An arginine stands out on one helix of the target, an acetyltransferase from Actinomycetes, amid small and mostly nonpolar neighbours. A 93-residue minibinder lays its β-sheet across this site. All structures and binding outcomes here come from computed assessments of the interface, and none is measured.

Target: MTVTLREITDDNRAAVLALRTTPDQERFVTSVEDSLDEAADHPEGNPWYRAVYDDDDPVGFVMLSWDVAPRPPDINGPWFLWKLLVDHRSQGRGYGREVVRQVVEIVREHGGTELLTSHVPGDGSPAGFYARLGFVPRGDLDPEGEIILRLLVWR

Starting binder: MDILERLGLQLYLFRDKDDDGNEAYVLVAVYDGRKRVQLLTPEDELFEELKEFFEFVPDPNDPNIYRLRERNPDADPEDSLEAYRFIYERFLR

The predicted pose of the binder on its target:
């Protein structure tokens, strides 16, 4: 397994847009198309995004809010894991964990001390996935009612 | 004051499932800027000990998340020492 984060280009755009979760996961995980639309609509979030590859196979999509000064309630912190999608056919193989590990390295290399994220509450949410990576509740919700989680990046 | 607060230790349990789909819990311990994560089942000795010493306070926003608090913060000194020994051996050692 060799996971890389690649730019979305004209050559891979169609393959990346075809990545999807199961219908049961759609309430928790934004599609790639909707995520790119959201990035375009919200430049104040300073979106940074990549396709996730295993060797030459696209398997997922990740988007960060990159080093944005906090402006509650809408902007929570400099480093926010904004979107994370692993294609349903590629789930359970450790890709999400590896992406978060690489994101943590990015945050640390740029002087960040924590990584924030959020998720829709409810059965089937990614709460267990984030907990296994060491995220804990920050104690509040965002304006959309998503649970805000944080992961300490120090060291 | 709660013994966990005095020690600078935060304990969370996240109700989840193991690889076989059976009930499990993800224990996250945060201490001194570091975290430890381990998976527990209801049959694990550690899970039963956590229930003995701590109250599992549900998160107001997610019923599958618990913050652990000292069950009897006003207990006799012997009970408090026993709780401290447990915490030290399991999380601080």
């Amino acid at each position: 397994m060799t996971v890389t984060l690649r730019e979305i280009t004209d050559d891979n755009r169609a393959a990346v847009l075809a990545l999807r979760t199961t219908p049961d996961q759609e309430r928790f995980v934004t599609s790639v198309e909707d995520s790119l639309d959201e990035a375009a609509d919200h430049p104040e979030g300073n979106p940074w995004y990549r396709a996730v590859y295993d060797d030459d196979d696209p398997v997922g999509f990740v988007m960060l809010s990159w080093d944005v000064a906090p402006r509650p309630p809408d902007i929570n912190g400099p480093w926010f894991l904004w979107k994370l999608l692993v294609d349903h056919r590629s789930q359970g193989r450790g890709y999400g964990r590896e992406v978060v590990r690489q994101v943590v390295e990015i945050v640390r290399e740029h002087g960040g001390t924590e990584l924030l994220t959020s998720h829709v509450p409810g059965d089937g949410s990614p709460a267990g996935f984030y907990a296994r990576l060491g995220f804990v509740p920050r104690g509040d919700l965002d304006p959309e009612g998503e649970i805000i989680l944080r992961l300490l990046v120090w060291r | 004051m709660d013994i966990l607060e005095r020690l600078g230790l935060q304990l969370y349990l996240f109700r989840d499932k193991d690889d076989d789909g059976n009930e499990a819990y993800v224990l996250v311990a945060v201490y001194d800027g570091r975290k430890r994560v381990q998976l527990l089942t209801p049959e694990d000795e550690l899970f039963e000990e956590l229930k003995e010493f701590f109250e599992f306070v549900p998160d107001p926003n997610d019923p599958n998340i618990y913050r652990l608090r000292e069950r009897n913060p006003d207990a006799d000194p012997e009970d408090s020492l026993e709780a401290y020994r447990f915490i030290y051996e399991r999380f601080l050692r």

The arginine is the target's R132, followed by a loop holding G134, V136 and P137. Swaps are always in the binder, and each variant is built on and compared with the baseline, the best design so far.

Q: What do the loop swaps D59N and D62R do?

A: Predicted affinity falls steeply. D59 grazes the target's P137 and D62 rests against its I147, but the variant cannot be placed reliably. Removing both negative charges and adding a long positive side chain may unsettle the loop.

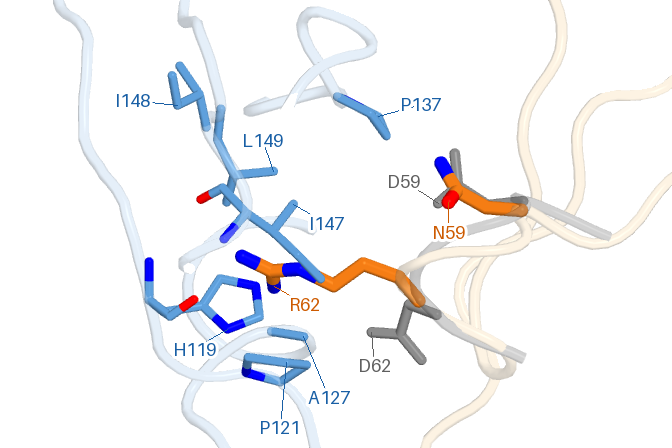
D59N and D62R overlaid on the earlier pose near target P137 and I147, with old side chains gray, new ones orange and target residues blue. Throughout, dashed lines are the polar contacts of just the one model drawn; the discussion ignores those that don't recur across predictions.

Q: How do Y12E in the first strand and V37T in the third fare?

A: They rank far lower, with no dependable docking. In the baseline, Y12 covers the target's V136 and P137, and V37 lies along its R132. Both swaps add polarity where nonpolar contact is probably useful.

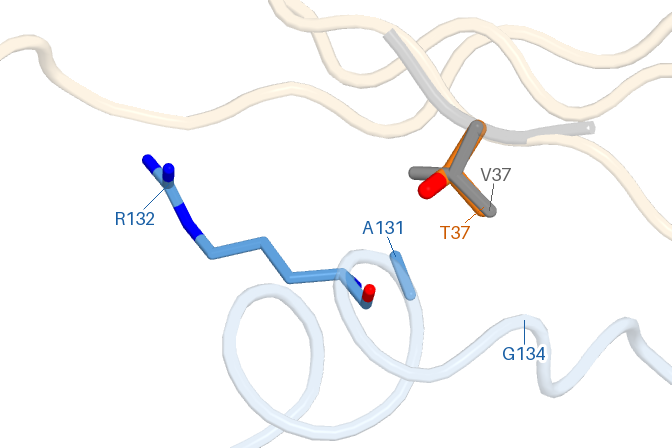
V37T overlaid on the earlier pose, beside target A131, R132 and G134.

Q: What about D16L in the first strand, with D59Q?

A: The pair is expected to hurt badly, and the binding position becomes uncertain. Leucine cannot reproduce D16's salt bridge to the target's R132, a plausible cause, although Q59 may contribute.

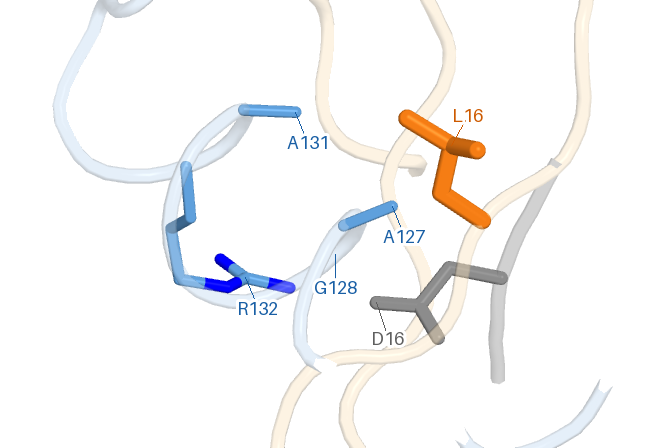
D16L with target A127, G128, A131 and R132.

Q: What follows from F14W and V28Q, in the first and second strands?

A: Predicted affinity decreases sharply. F14 touches the target's A131 and P137, and V28 its G134 and V136. No credible complex emerges for the variant, but a larger ring could crowd this patch, and a polar amide could suit it poorly.

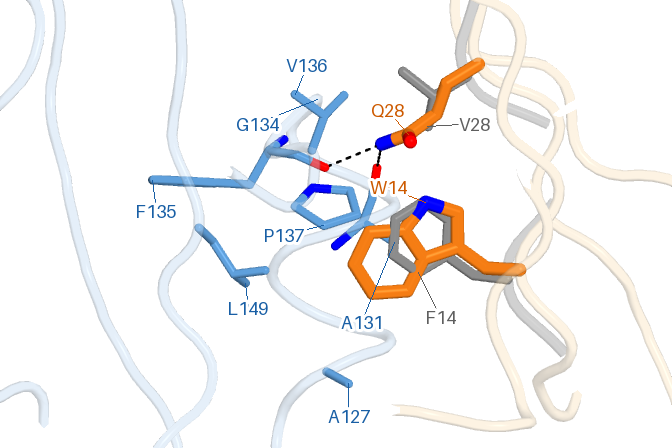
F14W and V28Q among target A131, G134, V136 and P137.

Q: How does L39W, in the third strand, do with D62T?

A: The variant ranks much lower and has no trustworthy placement. L39 only skims the target's R132, so tryptophan may be ill suited there. Alternatively, the loop beside target I147 may need its aspartate.

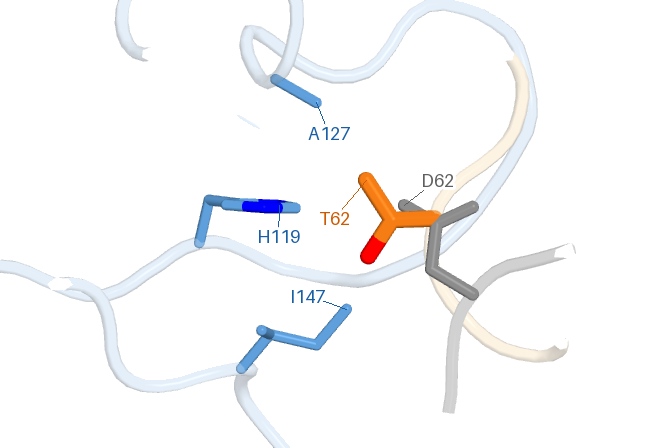
D62T near target H119, A127 and I147.

Q: What happens with Y12L and the third-strand swap K35F?

A: This is expected to be a far weaker binder, with its position unresolved. Leucine keeps a nonpolar group for the target's V136 and P137, while phenylalanine replaces a flexible lysine beside its G134 and L151. Shape could be the trouble at either position.

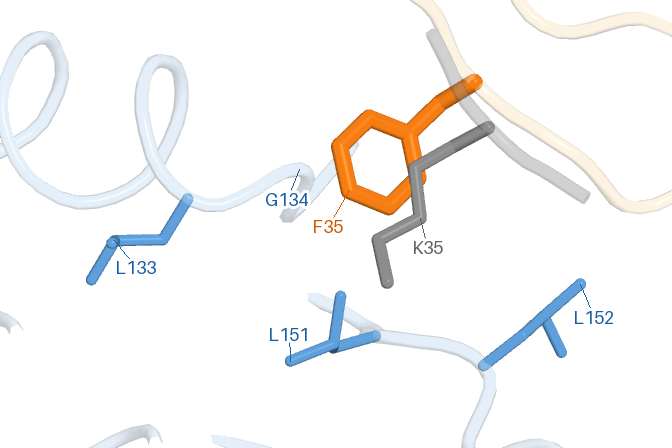
K35F beside target L133, G134 and L151.

Q: And Y12E combined with L39H?

A: Predicted affinity again falls a long way, without a reliable complex. Histidine offers the target's R132 no negative charge, and glutamate replaces the ring covering its V136 and P137. Two poor results with Y12E suggest that this nonpolar spot disfavors charge. The starting design remains the baseline.

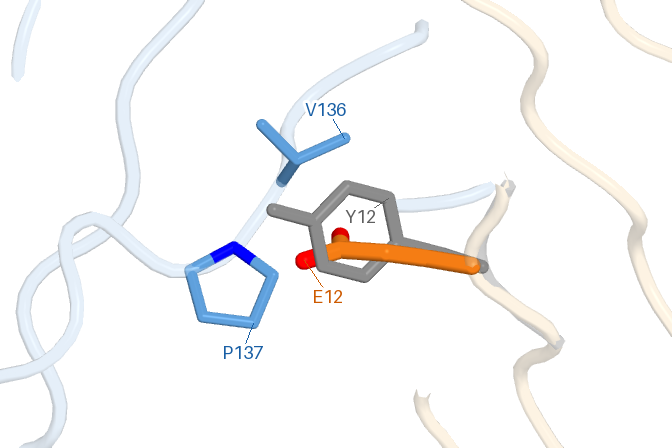
Y12E overlaid on the earlier pose, next to target V136 and P137.

Q: What comes of V26I, in the second strand, with L39E?

A: Predicted affinity rises, and this becomes the baseline. Isoleucine keeps valine's contacts with the target's A131 and R132, and its extra carbon extends the contact to G128. E39 turns leucine's glancing touch into a salt bridge with R132. Both changes look useful, though their shares cannot be separated.

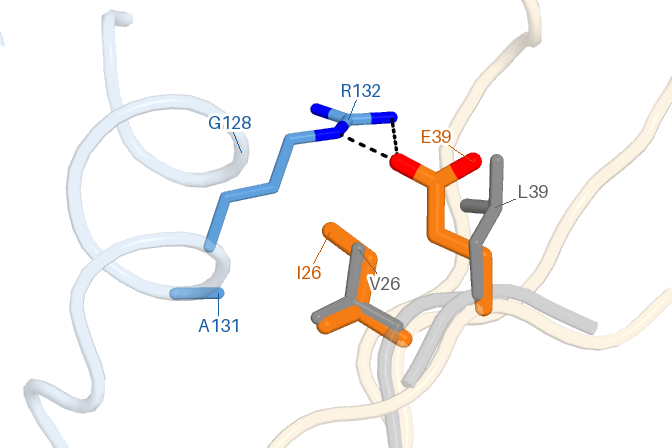
V26I and L39E facing target G128, A131 and R132.

Q: What is the effect of Q10D and D16E, both in the first strand?

A: The ranking is essentially unchanged, so neither is kept. Position 10 has no lasting target contact before or after. The longer E16 preserves the salt bridge to the target's R132, so either acid seems to serve.

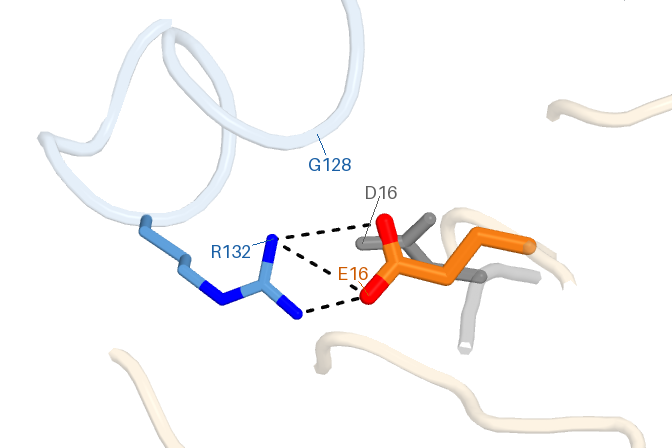
D16E with target G128 and R132.

Q: Suppose D16E comes with D59L instead?

A: The variant ranks higher and takes over as the baseline. E16 still pairs with the target's R132. Where D59 only brushed target P137, leucine nestles against both P137 and I147, a natural match of nonpolar surfaces. Binder F14, V28 and V30 gain contacts with target A127, A131 and V136 respectively, while binder I65 leaves P137. The previous variant points to leucine as the likelier cause, without isolating it.

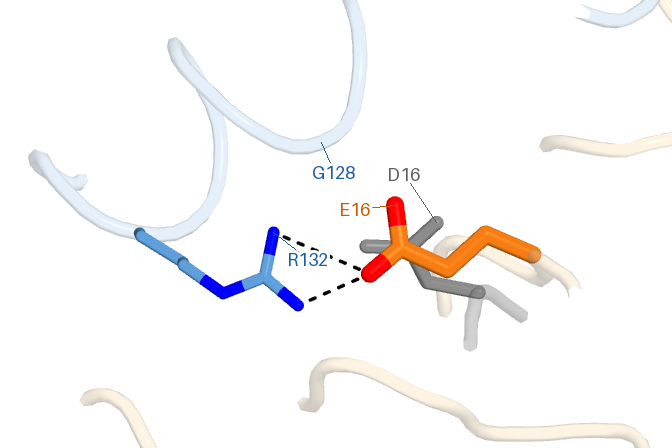
D16E alongside target G128 and R132.

Q: How do E39Q and D62A compare?

A: Predicted affinity decreases greatly. Glutamine has nearly glutamate's shape but no charge, and the salt bridge to the target's R132 fades to a faint touch. Alanine keeps D62's contact with target I147 but loses P121, and binder N64 loses its hydrogen bond to target D123. Either swap could be costly.

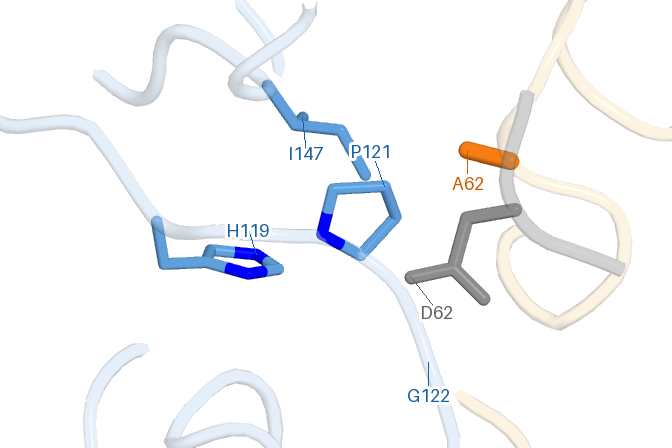
D62A near target H119, P121, G122 and I147.

Q: What do Y12V and K35T bring?

A: The variant is expected to be a stronger binder and is carried forward. Valine still meets the target's V136 and P137. Threonine retains target G134 but gives up lysine's contacts with L133 and L151. Binder R34 now reaches target W154, and D62 hydrogen-bonds to the backbone of target G122, while F14 loses P137.

These short, β-branched residues favor strands and may let the sheet settle better. That would fit the poor showing of Y12L with K35F, though neither position is tested alone.

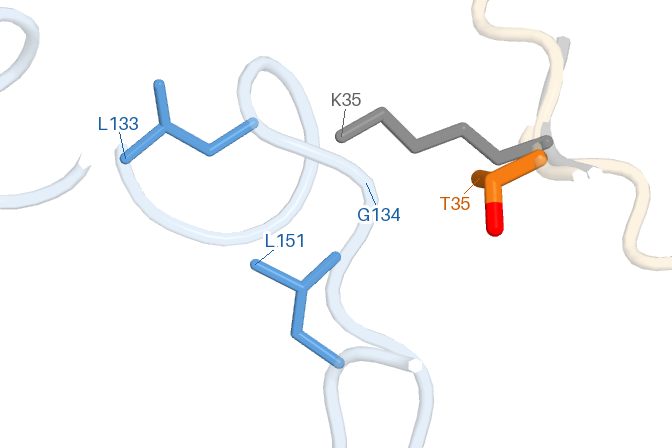
K35T beside target L133, G134 and L151.

Q: What results from I26W and the loop swap N61L?

A: Predicted affinity falls heavily. Tryptophan keeps isoleucine's contact with the target's R132 but loses G128 and A131. Binder E16 picks up G128, yet E39's salt bridge disappears. L61 touches target L141 just as asparagine does, so crowding by the large ring is the likelier explanation.

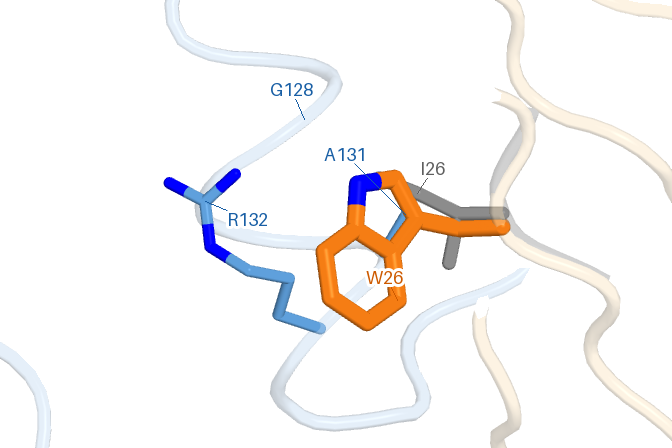
I26W against target G128, A131 and R132.

Q: How does Q10D fare with E70Q, in the fifth strand?

A: Predicted affinity holds about steady, and the baseline stays. Q10 now lies against the target's V136, whereas the shorter aspartate hardly reaches it. Position 70 makes no consistent target contact either way. Both appear peripheral.

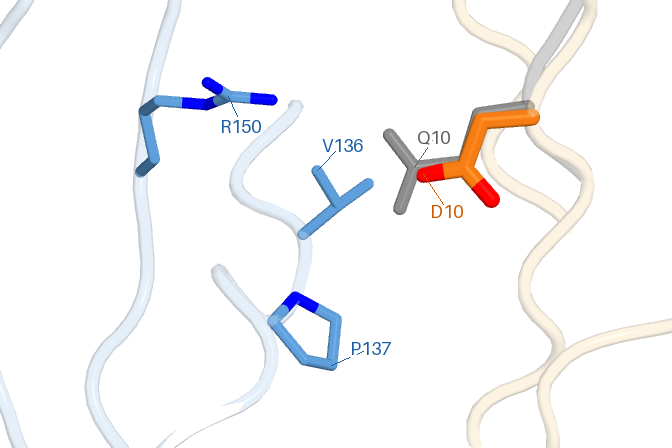
Q10D near target V136, P137 and R150.

Q: What about F14L with E16H?

A: The pair is expected to hurt and is set aside. Leucine keeps phenylalanine's contacts with the target's A127 and A131 and adds G128. Histidine, however, only grazes R132, and D62 loses its hydrogen bond to target G122. The missing salt bridge is a likely cause, consistent with the D16L variant, though F14L may share the blame.

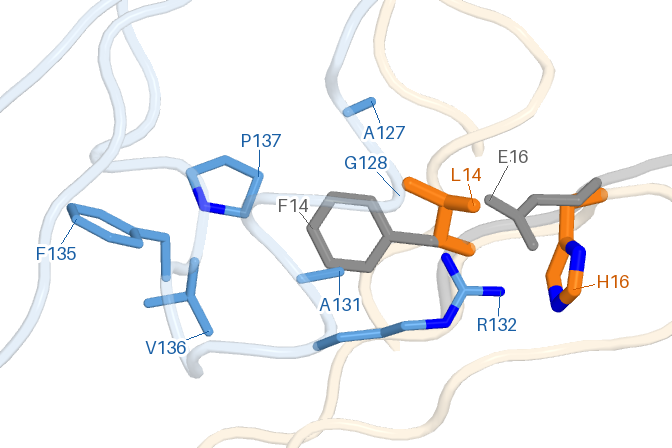
F14L and E16H near target A127, G128, A131 and R132.

The best design overall is the baseline carrying Y12V, D16E, V26I, K35T, L39E and D59L. It ranks far higher than the start, and its interface is predicted with confidence.

Final binder: MDILERLGLQLVLFREKDDDGNEAYILVAVYDGRTRVQELTPEDELFEELKEFFEFVPLPNDPNIYRLRERNPDADPEDSLEAYRFIYERFLR

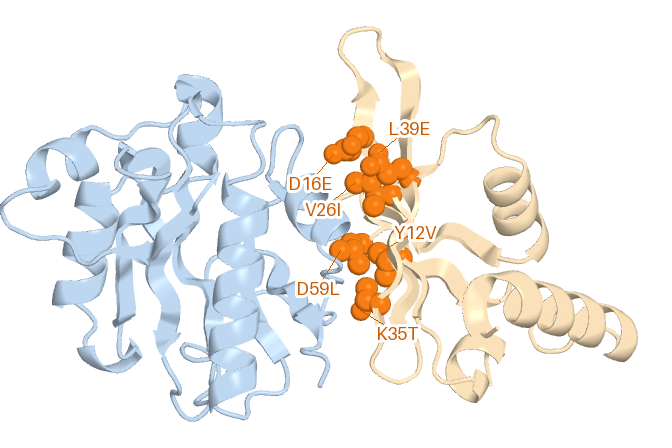
The final complex, with the target pale blue, the binder pale orange and the side chains that differ from the start as orange spheres.

The predictions favor a binder that flanks the target's R132 with acids, aspartate or glutamate at 16 and glutamate at 39. Around them, they favor nonpolar side chains of matching size: I26 and F14 against the target helix, V37 along R132, and V12, V28 and V30 over target V136. Compact T35 suits target G134. In the binder's loop, L59 spans target P137 and I147, while D62 and N64 supply hydrogen bonds to target G122 and D123.

Lower-ranking variants caution against removing the acid at 16, 39 or 62, placing large rings at 26 or 35, enlarging F14, or adding polarity at 12, 28 or 37. Because the swaps come in pairs, each warning is an inference.